# Exploring a nanobody interface on a DUF4258 protein

The target is a DUF4258 domain-containing protein from Rhodospirillaceae, and the sequence used here may be just one domain of it.

Target sequence: MARRNVPTPIFPAHTKRLHALVSAHDCGFKYTFHALEEMTKADILRNDVEYVLRRATVQKVEQNQFEETWNCVGSDMDERRLEIVVVAYEREIKIKIITAWVRRP

The site is largely helical, with adjoining strand and loop residues, and it mixes hydrophobic and charged side chains. The binder was a nanobody, and residues are numbered sequentially along each chain rather than by an antibody scheme.

Starting nanobody: QVQLVESGGGLVQAGGSLRLSCAASGSISNFDWIGWYRQAPGKQRELVAAINSDGELKYADSVKGRFTLSRDNAKNTVYLQMNSLKPEDTAVYYCNVHTNGIYWGQGTQVTVSS

In the starting complex, CDR2 gathered around the target's helical Phe33, CDR1 reached its Leu36, Glu37 and Arg46, and CDR3 covered the stretch from its Met39 to Leu45. Each variant made one swap in the best design so far and was compared with that design. All structures and binding changes here were computed, and none was measured.

## Asn30Gly

The nanobody's Asn30, in CDR1, only grazed the target's Arg46. With glycine there, predicted binding was about the same. Gly30 made no steady contact, while the nanobody's His98 picked up the target's Leu36. The asparagine side chain apparently contributed little at this stage, and the starting design stayed.

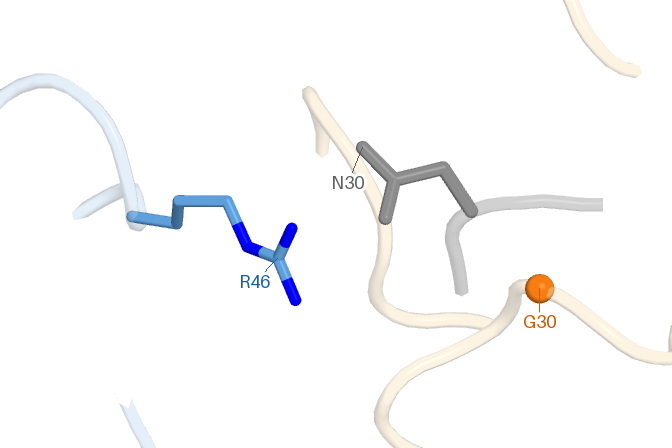
Asn30Gly beside the target's Arg46, with the old side chain in gray, the new residue in orange and the target in blue. Each close-up shows one of several predicted models, with close polar atoms joined by dashes; only those that persist from model to model count as bonds in the text.

## Ile102Gly

Ile102, in CDR3, rested against the target's Thr40, Asp43 and Leu45. The glycine variant was predicted to bind more weakly and was dropped. It could not be placed confidently on the target, so the explanation is tentative: removing the side chain probably left that patch uncovered.

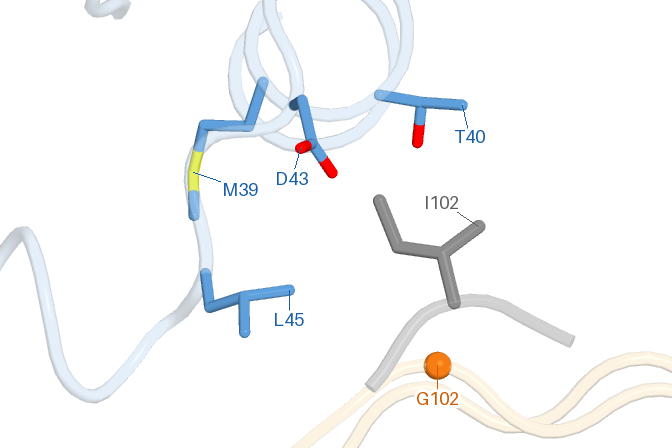
Ile102Gly with the target's Met39, Thr40, Asp43 and Leu45.

## Lys58His

In CDR2, Lys58 lay against the target's Phe33 and formed a salt bridge with its Glu37. Histidine left predicted binding essentially unchanged and was not adopted. It kept the Phe33 contact but lost the bridge, suggesting that this charge pair was worth little.

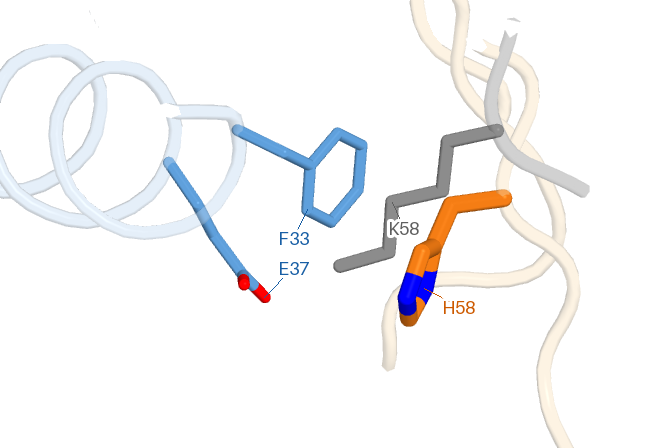
Lys58His with the target's Phe33 and Glu37.

## Asp54Val

Asp54, also in CDR2, formed a salt bridge with Lys30 on a target strand. Weaker binding was predicted for the valine variant, which was set aside. Its modelled position was too uncertain to read contacts from. Valine cannot balance a lysine's charge, so losing the bridge is a plausible cause.

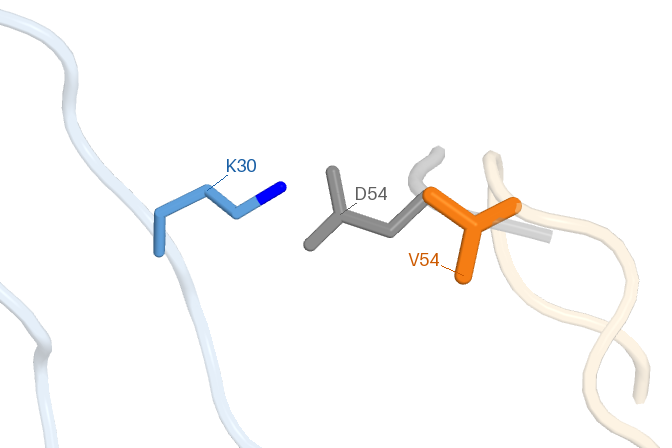
Asp54Val with the target's Lys30.

## Asp32Val

The CDR1 residue Asp32 made a salt bridge with the target's Arg46. With valine in its place, the nanobody was predicted to bind far more tightly, and this became the best design so far.

Val32 nestled against the target's Leu36 and Arg46, and the nanobody's Thr99 gained a backbone hydrogen bond to that arginine. Arginine has a hydrocarbon stem beneath its charged tip, and together with the leucine it probably offered a surface better suited to a nonpolar group than to a water-loving carboxylate.

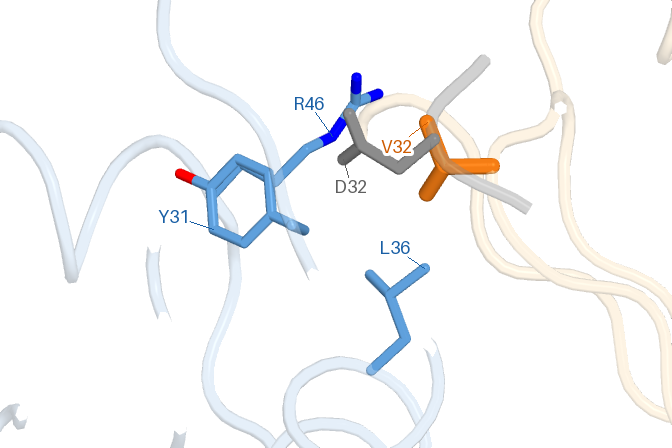
Asp32Val with the target's Tyr31, Leu36 and Arg46.

## Ile102Val

This swap trimmed one carbon from Ile102, the CDR3 residue that covered the target's Thr40, Asp43 and Leu45. The result was predicted to bind far more weakly and was discarded. Valine only brushed those same residues. Taken with the glycine variant, this suggests that the position needed isoleucine's full reach.

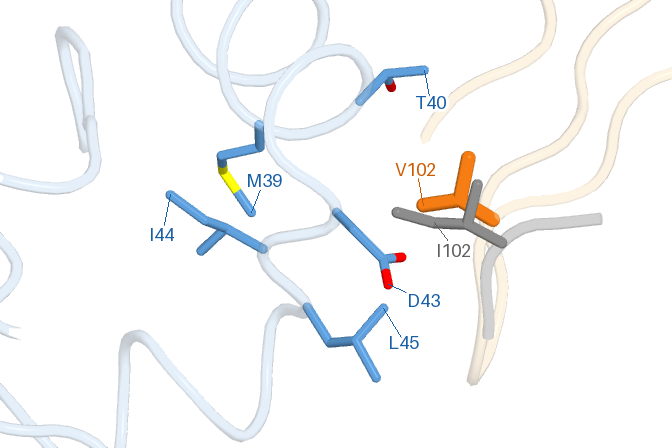
Ile102Val with the target's Met39, Thr40, Asp43, Ile44 and Leu45.

## Trp33Leu

The nanobody's Trp33, in CDR1, spread across the target's helix at Phe33, Leu36 and Glu37. The leucine variant was predicted to bind more tightly and was carried forward alongside Val32.

Leu33 itself contacted only the target's Leu36, but its neighbors gained. The nanobody's Asn30 made a backbone hydrogen bond to Arg46, its framework Leu47 met Glu37, and its His98 met Met39. A smaller hydrophobic side chain may have let the surrounding surface settle against the target.

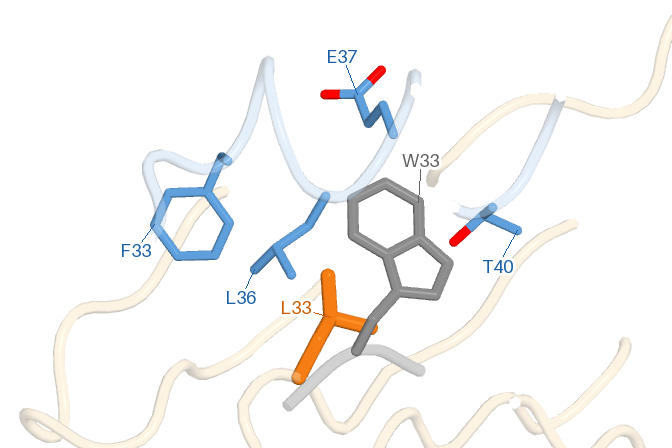
Trp33Leu with the target's Phe33, Leu36, Glu37 and Thr40.

## Asn30Trp

By now, the nanobody's Asn30 had a backbone hydrogen bond to the target's Arg46. Tryptophan here was predicted to make binding much weaker, so asparagine stayed.

The ring leaned on Arg46 in place of the hydrogen bond. Elsewhere, the nanobody's Leu33 reached the target's Phe33, but its Asp54 lost the salt bridge to Lys30. Since glycine had been tolerated earlier, the likely trouble was bulk shifting the binder.

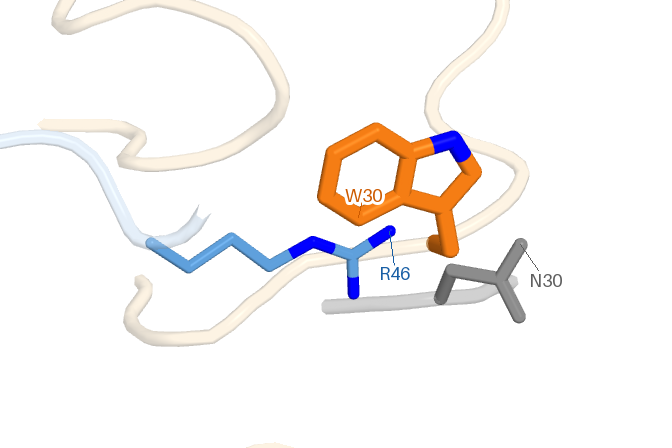
Asn30Trp with the target's Arg46.

## His98Leu

His98, in CDR3, sat against the target's Met39. The leucine version was predicted to bind far more weakly and was not kept. Leu98 contacted the target's Leu36 instead. Histidine's flat shape or polar nitrogens may have mattered, though the contacts alone do not account for so large a drop.

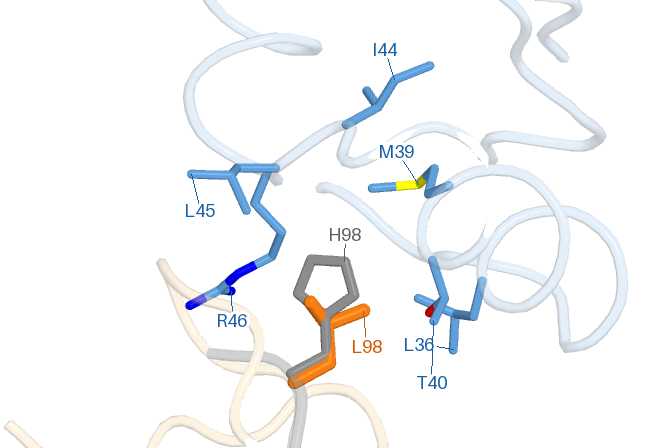
His98Leu with the target's Leu36, Met39, Thr40, Ile44, Leu45 and Arg46.

## Asn100Ser

Further along CDR3, Asn100 skimmed the target's Leu45 and Arg46. Serine made no appreciable difference to predicted binding and was not retained. It only brushed Leu45, as might be expected for an exchange of small polar residues at the edge of an interface.

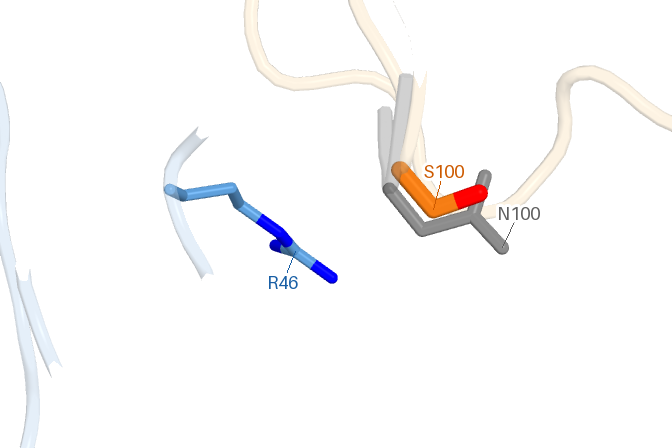
Asn100Ser with the target's Arg46.

## Lys58Ser

The nanobody's Lys58 still touched the target's Phe33 and paired with its Glu37. The serine variant was predicted to bind about as tightly, and lysine remained. Like histidine, serine kept the ring contact and gave up the salt bridge. Water may have competed for these charges, leaving little net gain from pairing them.

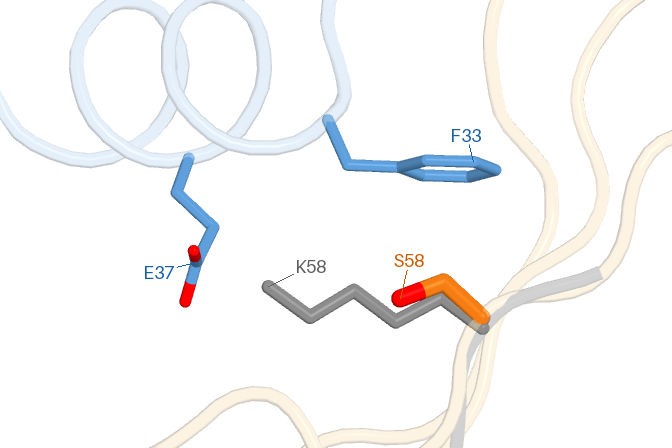
Lys58Ser with the target's Phe33 and Glu37.

## Glu56Gly

Glu56, in CDR2, lay against the target's Phe33. Swapping it for glycine gave a design predicted to bind more weakly, which was dropped. Gly56 hardly reached the ring, although the nanobody's Leu33 now did. Glutamate's carbon stem probably supplied useful cover, and glycine may also have loosened the loop.

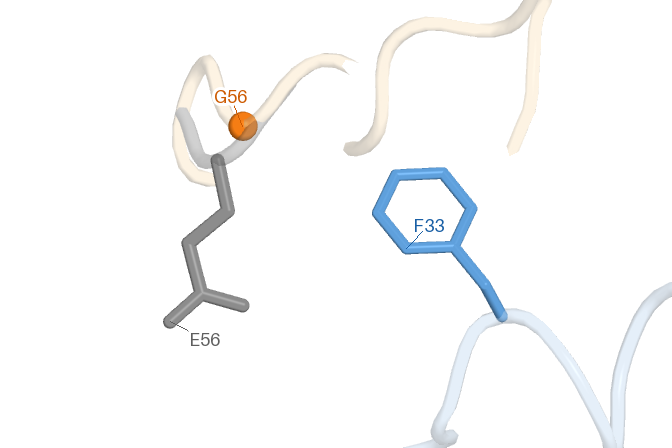
Glu56Gly with the target's Phe33.

## Leu57Phe

The neighboring Leu57 made only glancing contact with the target's Phe33. Predicted binding held about level with phenylalanine, and the swap was not taken up. The new ring remained just as peripheral, apparently too poorly placed to stack with the target's.

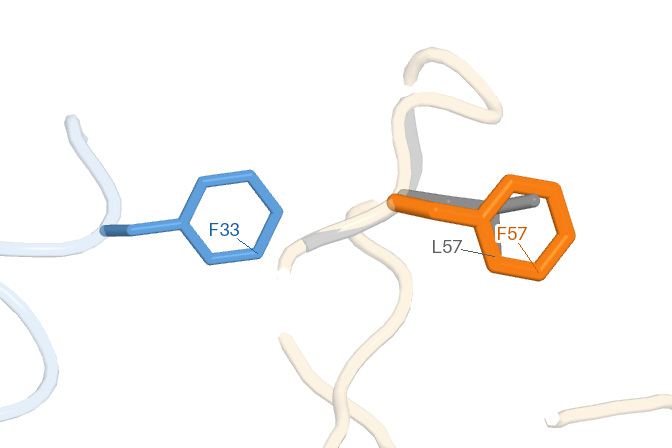
Leu57Phe with the target's Phe33.

## Ala50Val

Ala50, in CDR2, tucked its methyl group against the target's Phe33. The valine variant was predicted to bind more weakly, so alanine stayed. Val50 kept the contact, the nanobody's Leu33 also reached Phe33, and its His98 gained a hydrogen bond to the target's Thr40. The branched side chain may have crowded a snug spot, outweighing those additions.

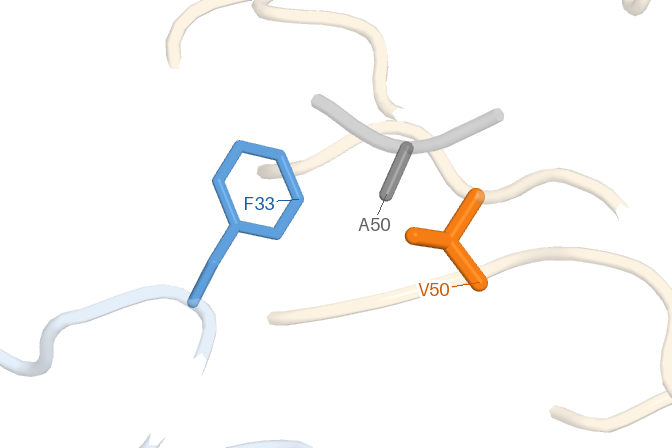
Ala50Val with the target's Phe33.

## Leu57Val

This variant returned to the nanobody's Leu57, at the fringe of the target's Phe33. With valine, it was predicted to bind more weakly and was discarded. Val57 still only grazed the ring, while the nanobody's Leu33 gained contact with Phe33 and its His98 hydrogen-bonded to Thr40. These contacts do not explain the loss. Because phenylalanine was tolerated, valine's smaller size or early branching may have altered CDR2's shape.

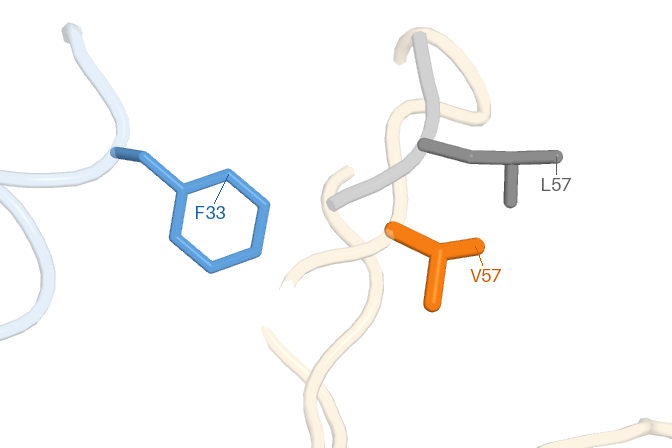
Leu57Val with the target's Phe33.

## Val32Ile

Val32, in CDR1, rested on the target's Leu36 and Arg46. Lengthened to isoleucine, it gave a nanobody predicted to bind more tightly, and the swap was kept.

Ile32 held those contacts and extended to the target's Tyr31, probably filling the hydrophobic patch more completely. The nanobody's Leu33 also reached Phe33. CDR3 rearranged as well: His98 traded the target's Met39 for Leu45 and a hydrogen bond to the Arg46 backbone, while Thr99 lost its bond to Arg46 and Ile102 lost contact with Asp43.

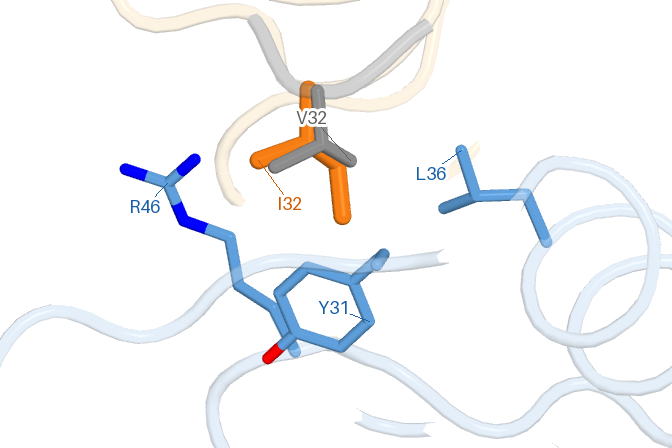
Val32Ile with the target's Tyr31, Leu36 and Arg46.

## The resulting design

The best design overall differed from the start by Asp32Ile, reached through valine, and Trp33Leu. It was predicted to bind far more tightly than the starting nanobody, with a confidently modelled interface.

Final nanobody: QVQLVESGGGLVQAGGSLRLSCAASGSISNFILIGWYRQAPGKQRELVAAINSDGELKYADSVKGRFTLSRDNAKNTVYLQMNSLKPEDTAVYYCNVHTNGIYWGQGTQVTVSS

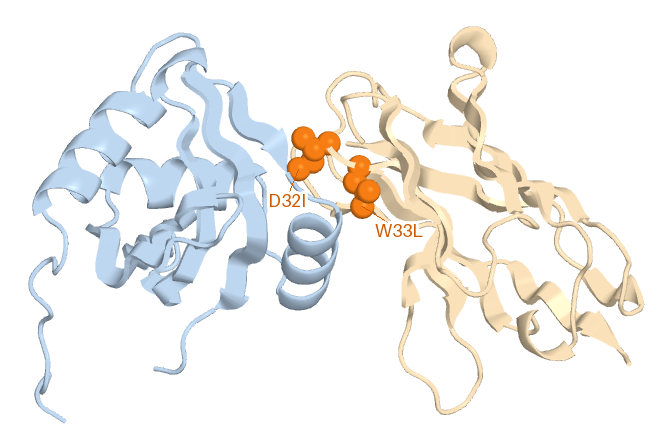
The final complex, with the target in pale blue, the nanobody in pale orange and the side chains that differ from the start as orange spheres.

## What this target wants from a binder

The predictions favor medium-sized hydrophobic side chains in CDR1: isoleucine at position 32 against the target's Tyr31, Leu36 and Arg46, and leucine at 33 against its Phe33 and Leu36. In CDR3, they favor His98 beside the target's Leu45 and Arg46 backbone, and a full-length Ile102 over Leu45. In CDR2, they favor a small Ala50 and the carbon stem of Glu56 around the target's Phe33, with Asp54 probably needed to pair with its Lys30.

Salt bridges differed in predicted value: the one from binder position 58 was dispensable, and the one from 32 was better replaced by hydrophobic contact. Position 100 tolerated another small polar residue. On the binder, the predictions argue against great bulk at 30, valine at 50, 54 or 57, glycine at 56, leucine at 98, and shortening the side chain at 102.